# Fitting a minibinder to a DUF6883 domain-containing protein

A surface that mixes charged, aromatic and aliphatic side chains poses an awkward chemical problem. Covering its greasy parts releases water, but covering the polar groups beside them is costly unless the binder supplies new partners. Our target, a bacterial DUF6883 domain-containing protein, presents such a site across its helices, strands and loops.

Target sequence: MRIRPDATISRDKLVKYLLVSRPWDDKSVFLSRAGYTLANPDDLEHAIRELAASVGASEDARNEYGVFWRVEGELVGPLARLAVELIWMRRQINERFPFVALKPRRVPKKPAKPGDSHVA

Starting minibinder, 76 residues: GKELKLPVPKEVYEILEKRRKEYNGALKFEEENGIYFIILDPNDPGLDAYAILAIVEFLKKHGLYDEAKEVLKILQ

Here is the predicted structure of the unmutated complex.
């Protein structure tokens, strides 16, 4: 399944969580390696949407409130590529599809390139 | 929504406090008059669906079913 283009990404998730130094679950150092900071939150949002559009999502979990979908690949940033998992949840009640989480992904010796995840 | 402030047993409070990292640091902790509270802010972007469900499962494992139902309401 592909994540819908109209799936929501909270602005607060970008500018108050992912791109901000936190004592717990800090992603800002990881994201800064690719050039993502509070100065360019739209670049991060665009990269998340581009990755979600380019690869299929797999079901991660399911409960009575919805389904979690996982997209694995690379964010292509201004300075570097980052291996990530993107998590979205399709809610049952209102069929909203919010972005939930960005996780660093453990990579083998050679990370996958964006175009290389496509199986032909 | 409004902050959710839940009284929990001291043992549960202490375990969750030691495991803050497992819940994205999304839990706050207060003691008032010998009562131990966990606090969840529905507007905290660190309190995502994964964190919410992990907290719910932990509470259910410790027999705190009413508290787990209150936390689940944040997803709704």
């Amino acid at each position: 399944m592909r994540i819908r283009p109209d799936a929501t990404i909270s602005r607060d998730k970008l500018v108050k969580y992912l791109l901000v130094s936190r004592p717990w679950d800090d992603k800002s150092v990881f994201l800064s390696r690719a050039g993502y900071t509070l100065a360019n939150p739209d670049d991060l949002e665009h990269a998340i949407r581009e990755l979600a559009a380019s690869v299929g999502a797999s079901e991660d979990a399911r409960n009575e409130y919805g389904v979690f979908w996982r997209v694995e690949g690379e964010l292509v940033g201004p300075l570097a590529r980052l291996a990530v998992e993107l998590i979205w949840m399709r809610r049952q009640i209102n069929e909203r599809f919010p972005f939930v989480a960005l996780k660093p992904r453990r990579v083998p010796k050679k990370p996958a390139k964006p175009g290389d995840s496509h199986v032909a | 929504g409004k902050e959710l402030k839940l009284p929990v047993p001291k043992e549960v409070y202490e375990i969750l406090e030691k495991r803050r990292k497992e819940y994205n640091g999304a839990l706050k902790f207060e003691e008032e008059n010998g009562i131990y509270f966990i606090i969840l802010d529905p507007n905290d972007p660190g309190l995502d669906a994964y964190a919410i469900l992990a907290i719910v499962e932990f509470l259910k494992k410790h027999g705190l079913y009413d508290e787990a139902k209150e936390v689940l309401k944040i997803l709704q």

All structures and binding outcomes here are computed predictions, with no experiment behind them. Each variant makes one replacement in the incumbent, the best design so far. The first incumbent is the starting design, which cannot be placed on the target with confidence.

## A49R

Binding-wise, the A49R variant is predicted to be impaired. A small methyl group in the binder's second helix gives way to a long, positive side chain. Either bulk or charge could be responsible, but neither design docks reliably enough to tell.

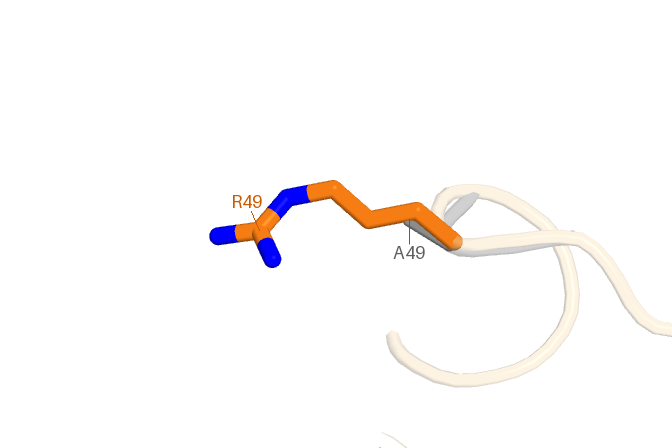
Close-up of A49R with the old binder laid onto the new pose, the old side chain gray and the new one orange; target residues, blue elsewhere, are too distant to be drawn. Here and below, any dashes link polar atoms that lie close in one sampled model; the description keeps to bonds found in a majority of the models.

## Q76I

Q76I seems not to matter for predicted binding. The new isoleucine, at the binder's C-terminus, rests against target Ile93. Although these hydrophobic side chains suit each other, the contact brings no clear advantage, and Gln76 stays.

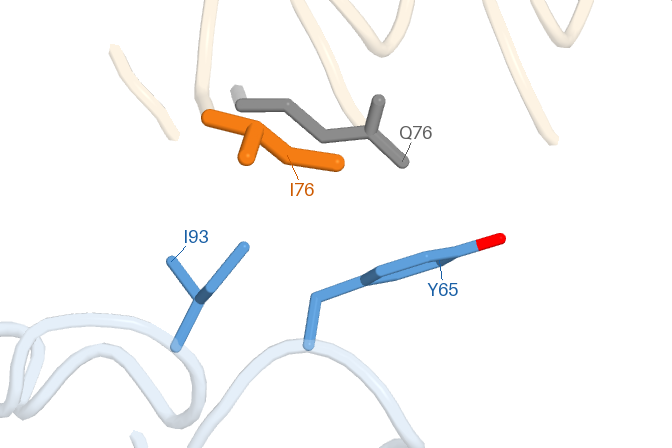
Q76I, with target Tyr65 and Ile93.

## Y50S

The binder bearing Y50S is expected to stick to the target about as well as the incumbent. The second helix trades an aromatic ring for a small polar group, and the binder's placement remains uncertain. A tie between such poorly defined complexes says little about the ring, and Tyr50 is retained.

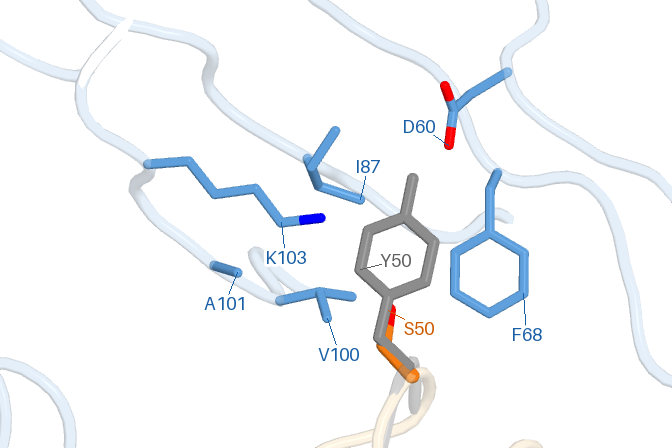
Y50S, with target Asp60, Phe68, Ile87, Val100, Ala101 and Lys103.

## Y50G

With Y50G, the modelled association with the target seems to deteriorate. There are no trustworthy contacts to compare. Since serine also removes the ring and is tolerated, a plausible inference is that glycine's flexibility destabilizes the second helix.

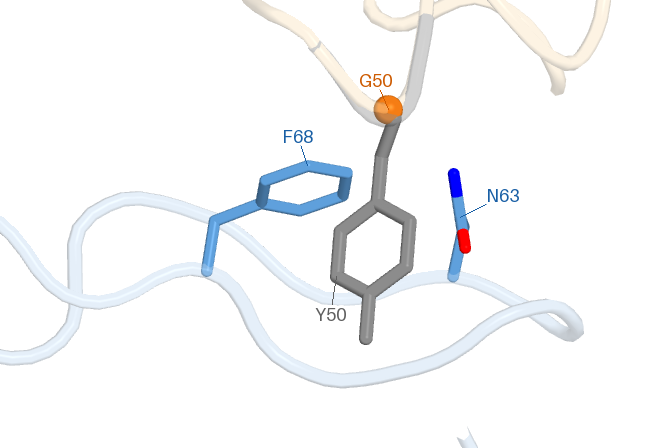
Y50G, with the old binder laid onto the new pose and target Asn63 and Phe68 drawn.

## G46P

The thing to know about G46P is that it weakens the predicted interaction. Glycine permits backbone angles that proline forbids, so this binder loop may need that freedom. With no settled docking for either design, this remains conjecture.

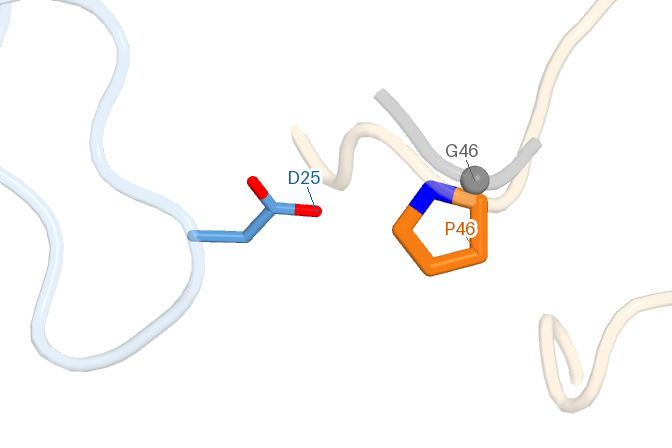
G46P, with the old binder superimposed on the new pose and target Asp25 drawn.

## D48M

In terms of computed binding, the D48M variant is impaired. The loop before the binder's second helix loses a short, negative side chain and gains a longer, hydrophobic one. The complex stays ill defined, so contacts offer no explanation.

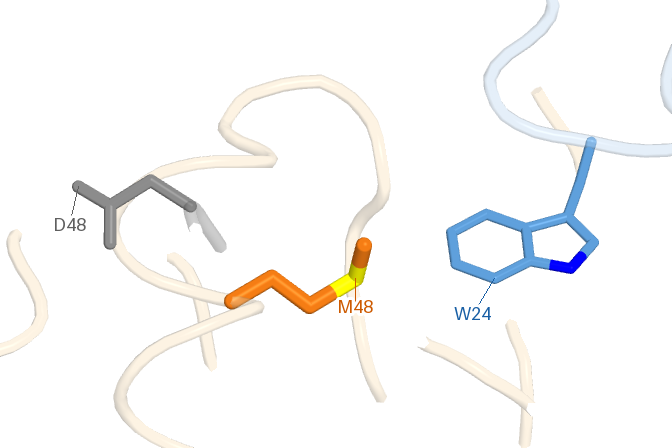
D48M, with the old binder laid onto the new pose and target Trp24 drawn.

## D44A

D44A seems to hurt predicted binding. It removes another carboxylate from the same binder loop. Aspartate might brace the loop or attract a positive group on the target, but neither design is placed well enough to distinguish these roles.

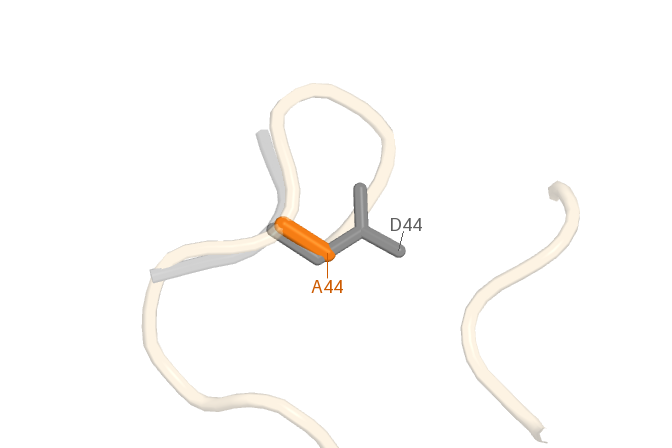
D44A, with the old binder superimposed on the new pose and no target residue near enough to draw.

## Q76E

The binder bearing Q76E is predicted to hold the target about as well as the incumbent. An extra negative charge at the C-terminus leaves the docking unresolved. As isoleucine also makes little difference, this position appears permissive in the starting design, and Gln76 stays.

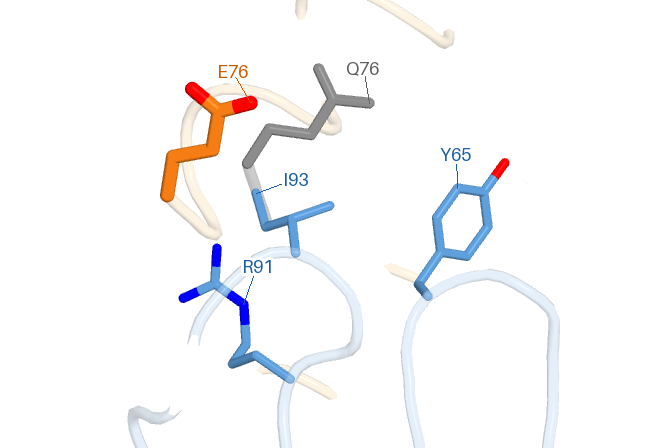
Q76E, with target Tyr65, Arg91 and Ile93.

## E11S

With E11S, the computed association seems to hold. Shortening and neutralizing this side chain in the binder's first helix produces no dependable placement, and the replacement is not carried forward.

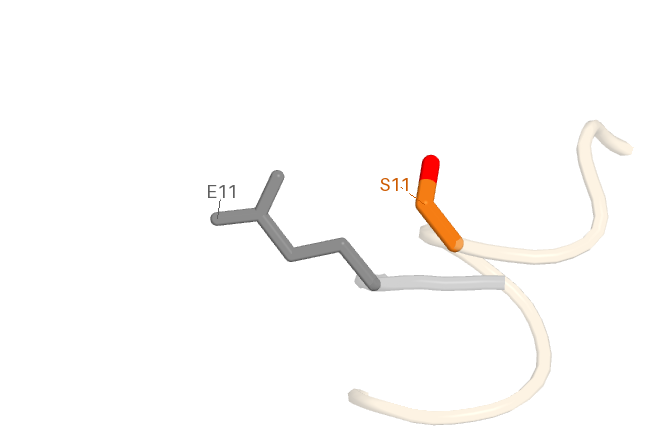
E11S, with no target residue close enough to draw.

## D48E

The point about D48E is that it weakens the modelled interaction. Again there are no reliable contacts to read. Glutamate keeps the charge of binder Asp48 and adds only a methylene, yet it loses ground as methionine does. This suggests that the loop needs aspartate's particular geometry.

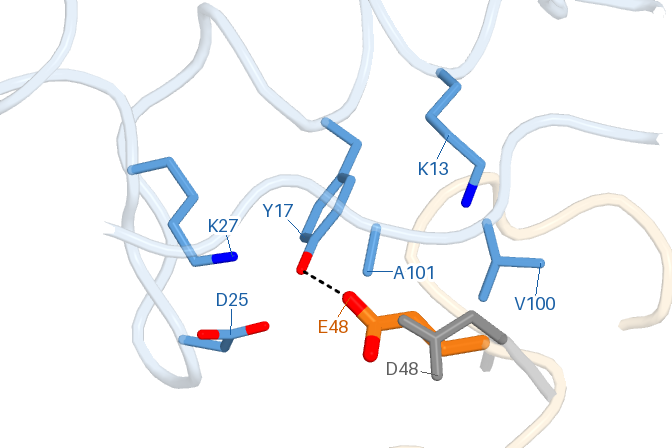
D48E, with target Lys13, Tyr17, Asp25, Lys27, Val100 and Ala101.

## L53N

Binding-wise, the L53N variant is predicted to be greatly improved. Where the leucine design has no definite placement, Asn53 in the second helix hydrogen-bonds to target Asn63 and lies against target Phe68, both on strands.

An amide can donate and accept hydrogen bonds, which leucine's side chain cannot. Such a directional interaction plausibly helps select one orientation while satisfying a polar group on the target. This variant becomes the incumbent.

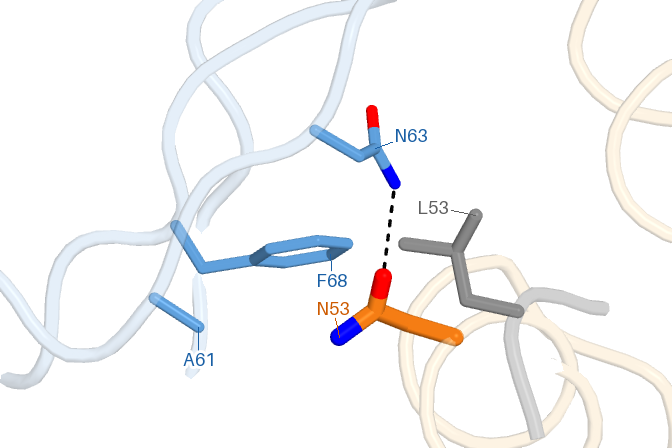
L53N, with target Ala61, Asn63 and Phe68.

## P45Y

P45Y seems to help predicted binding. Pro45, in a binder loop, touches target Tyr17. Tyrosine keeps that contact, extends along the target helix to Asp12 and Lys16, and hydrogen-bonds to Asp12.

A broad ring with a polar tip appears well suited to this partly aromatic, partly charged patch. The gain apparently outweighs the loss of a salt bridge between binder Asp48 and target Lys13. P45Y joins L53N in the incumbent.

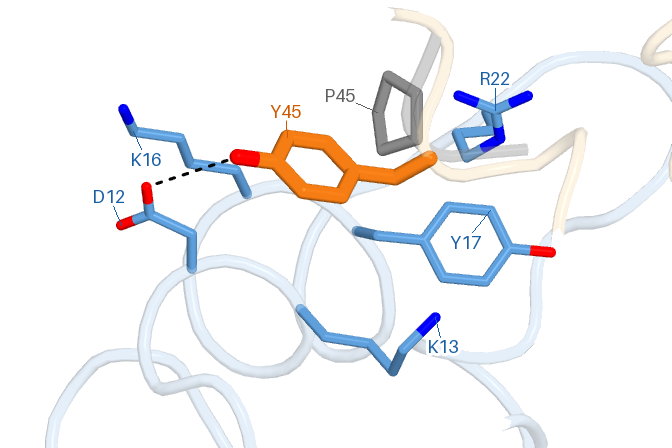
P45Y, with target Asp12, Lys13, Lys16, Tyr17 and Arg22.

## L75E

The binder bearing L75E is expected to stick far worse than the incumbent. Leu75, in the third helix, leans on target Tyr65 and makes a backbone hydrogen bond to target Arg91. With glutamate, the binder no longer docks convincingly.

The nearby arginine might seem to invite an acid, but the existing bond involves the backbone. The side chain's likely job is to cover the tyrosine ring, a task that suits a carboxylate poorly.

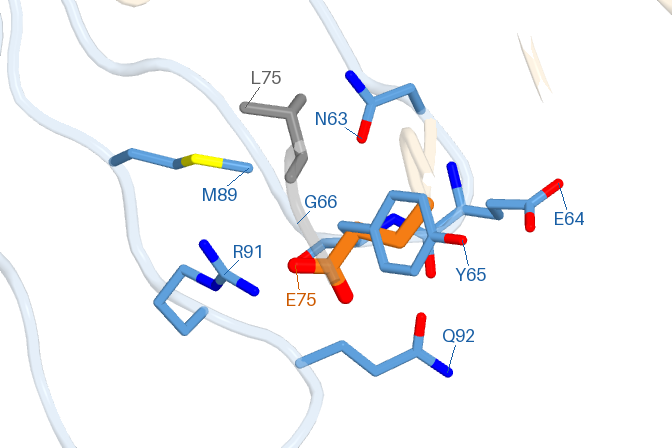
L75E laid onto the earlier design's pose, with target residues including Tyr65, Met89 and Arg91.

## D48A

With D48A, the modelled association seems to deteriorate sharply. In the incumbent, binder Asp48 contacts target Val100, whereas the alanine variant has no reliable placement at all.

The salt bridge to target Lys13 is already absent from this incumbent, so its loss cannot readily explain the result. With methionine, glutamate and alanine all disfavored, we may infer that the short carboxylate helps organize the loop where it enters the second helix.

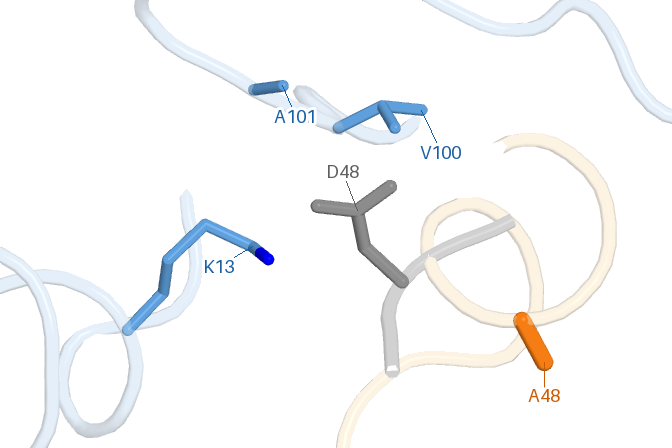
D48A, with target Lys13, Val100 and Ala101.

## K73Q

The thing to know about K73Q is that it leaves the predicted interaction essentially alone. At this position in the binder's third helix, lysine and glutamine both merely graze target Tyr65. The positive charge probably contributes little, and the incumbent keeps Lys73.

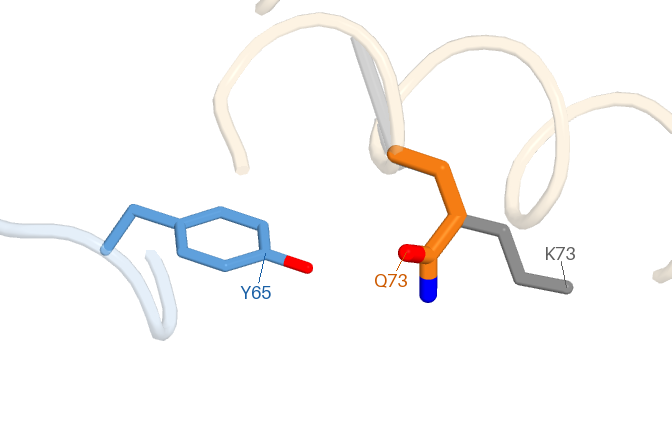
K73Q, with target Tyr65.

## L75A

As for computed binding, the L75A variant is severely impaired. Like leucine, alanine touches target Tyr65 and keeps the backbone hydrogen bond to target Arg91. Target Lys13 even gains a backbone hydrogen bond with binder Tyr45 and a salt bridge with binder Asp48.

However, binder Ala49 parts from target Val100, and binder Leu72 from target Asn63. Leucine's bulk may therefore set how the whole binder sits, in a way that added polar contacts cannot make up for.

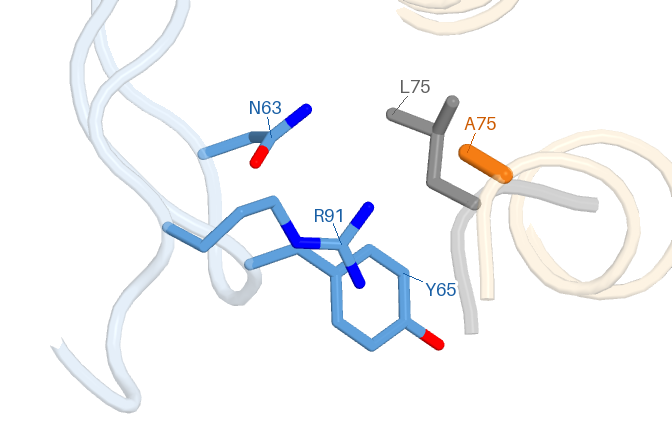
L75A, with target Asn63, Tyr65 and Arg91.

## L75F

L75F seems to hurt modelled binding. Phenylalanine retains the contact with target Tyr65 and reaches target Met89, but the backbone hydrogen bond to target Arg91 disappears. As with alanine, binder Ala49 and Leu72 lose their respective contacts with target Val100 and Asn63.

The penalty is milder than for alanine or glutamate. This position apparently needs hydrophobic bulk, with leucine's shape fitting better than a rigid ring.

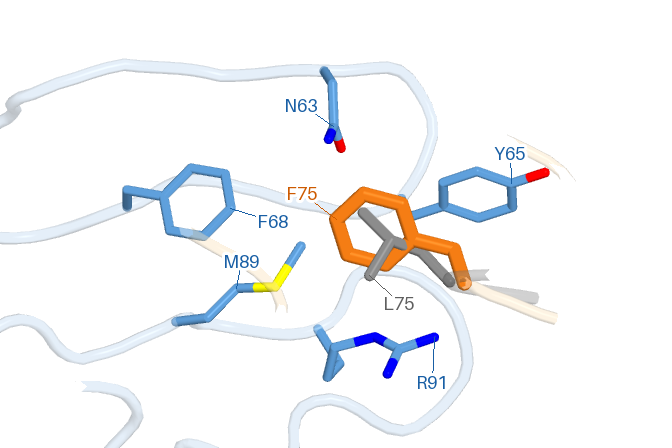
L75F, with target Asn63, Tyr65, Phe68, Met89 and Arg91.

## V56S

The binder bearing V56S is predicted to stick better than the incumbent. Neither valine nor serine at this position in the second helix makes lasting contact with the target, so local contacts do not explain the gain.

Elsewhere, binder Tyr45 acquires a backbone hydrogen bond to target Lys13, and binder Asp48 recovers its salt bridge with that lysine. The smaller side chain may let the binder settle differently. L75A gains these same contacts, but here they come without the loss of packing. V56S is carried forward.

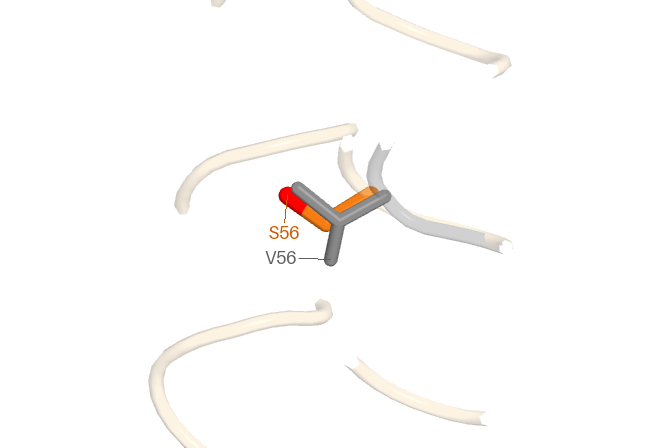
V56S, with no target residue near enough to draw.

## L72M

With L72M, the computed association seems to deteriorate. Leu72, in the binder's third helix, nestles against target Asn63, Glu64 and Tyr65. Methionine keeps Asn63 and Tyr65 but loses Glu64, while binder Tyr50 loses touch with target Lys103. A branched side chain probably fills this space better than a flexible, linear one, and Leu72 stays.

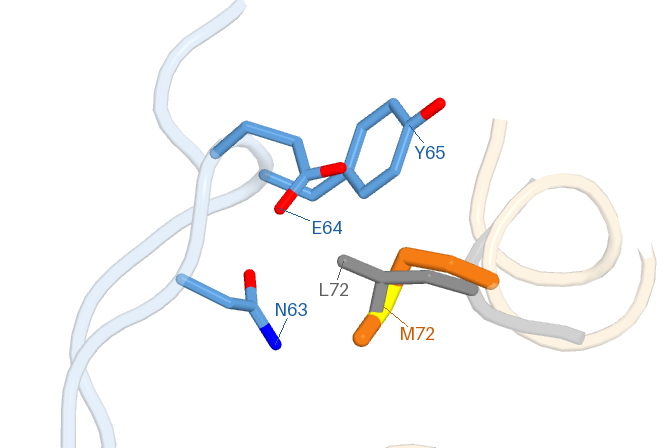
L72M, with target Asn63, Glu64 and Tyr65.

## L53N, P45Y and V56S together

The best design overall carries L53N, P45Y and V56S. Its predicted binding is far better than that of the starting design, and its interface is modelled with confidence.

Final sequence: GKELKLPVPKEVYEILEKRRKEYNGALKFEEENGIYFIILDPNDYGLDAYAINAISEFLKKHGLYDEAKEVLKILQ

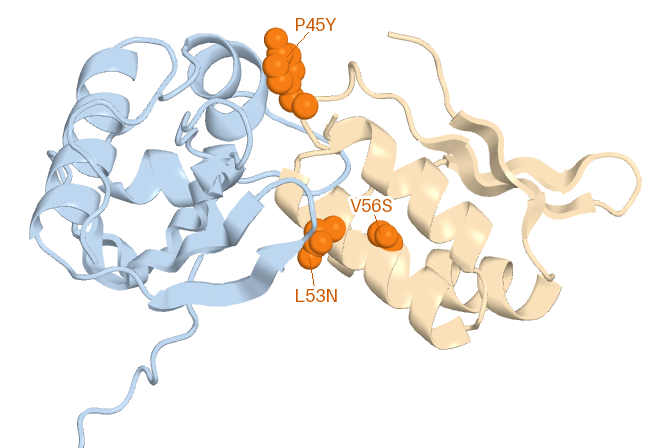
The whole final complex, with the target pale blue, the binder pale orange and the side chains that differ from the start as orange spheres.

## What this target wants from a binder

Against the target's strands, the predictions favor a helix that combines packing with hydrogen bonding. Binder position 53 prefers asparagine to leucine, pairing with target Asn63 beside Phe68. A small Ala49 on the binder fits against target Phe68 and Val100. Binder Tyr50 hydrogen-bonds to target Asp60 and covers Phe68, Ile87 and Lys103, although serine's tolerance in the starting design leaves the need for its ring unproven.

Near the target's helical patch, they favor an aromatic residue flanked by short acids. Binder Tyr45 spans target Asp12, Lys13, Lys16 and Tyr17, while binder Asp44 and Asp48 form salt bridges with target Arg22 and Lys13, respectively. Binder Arg20 and Lys21 also meet target Trp24, and binder Asn24 meets target Asp25, but no variant tests them.

Around target Tyr65, the predictions favor leucine at binder positions 72 and 75, even over the other hydrophobic residues tried. Away from direct contact, they prefer serine to valine at binder position 56, and positions 11, 73 and 76 tolerate the replacements examined.

The binder replacements they disfavor are arginine at 49, glycine at 50, proline at 46, alanine at 44 and methionine at 72. Above all, they argue against disturbing Asp48 or Leu75, where every alternative tried lowers predicted binding.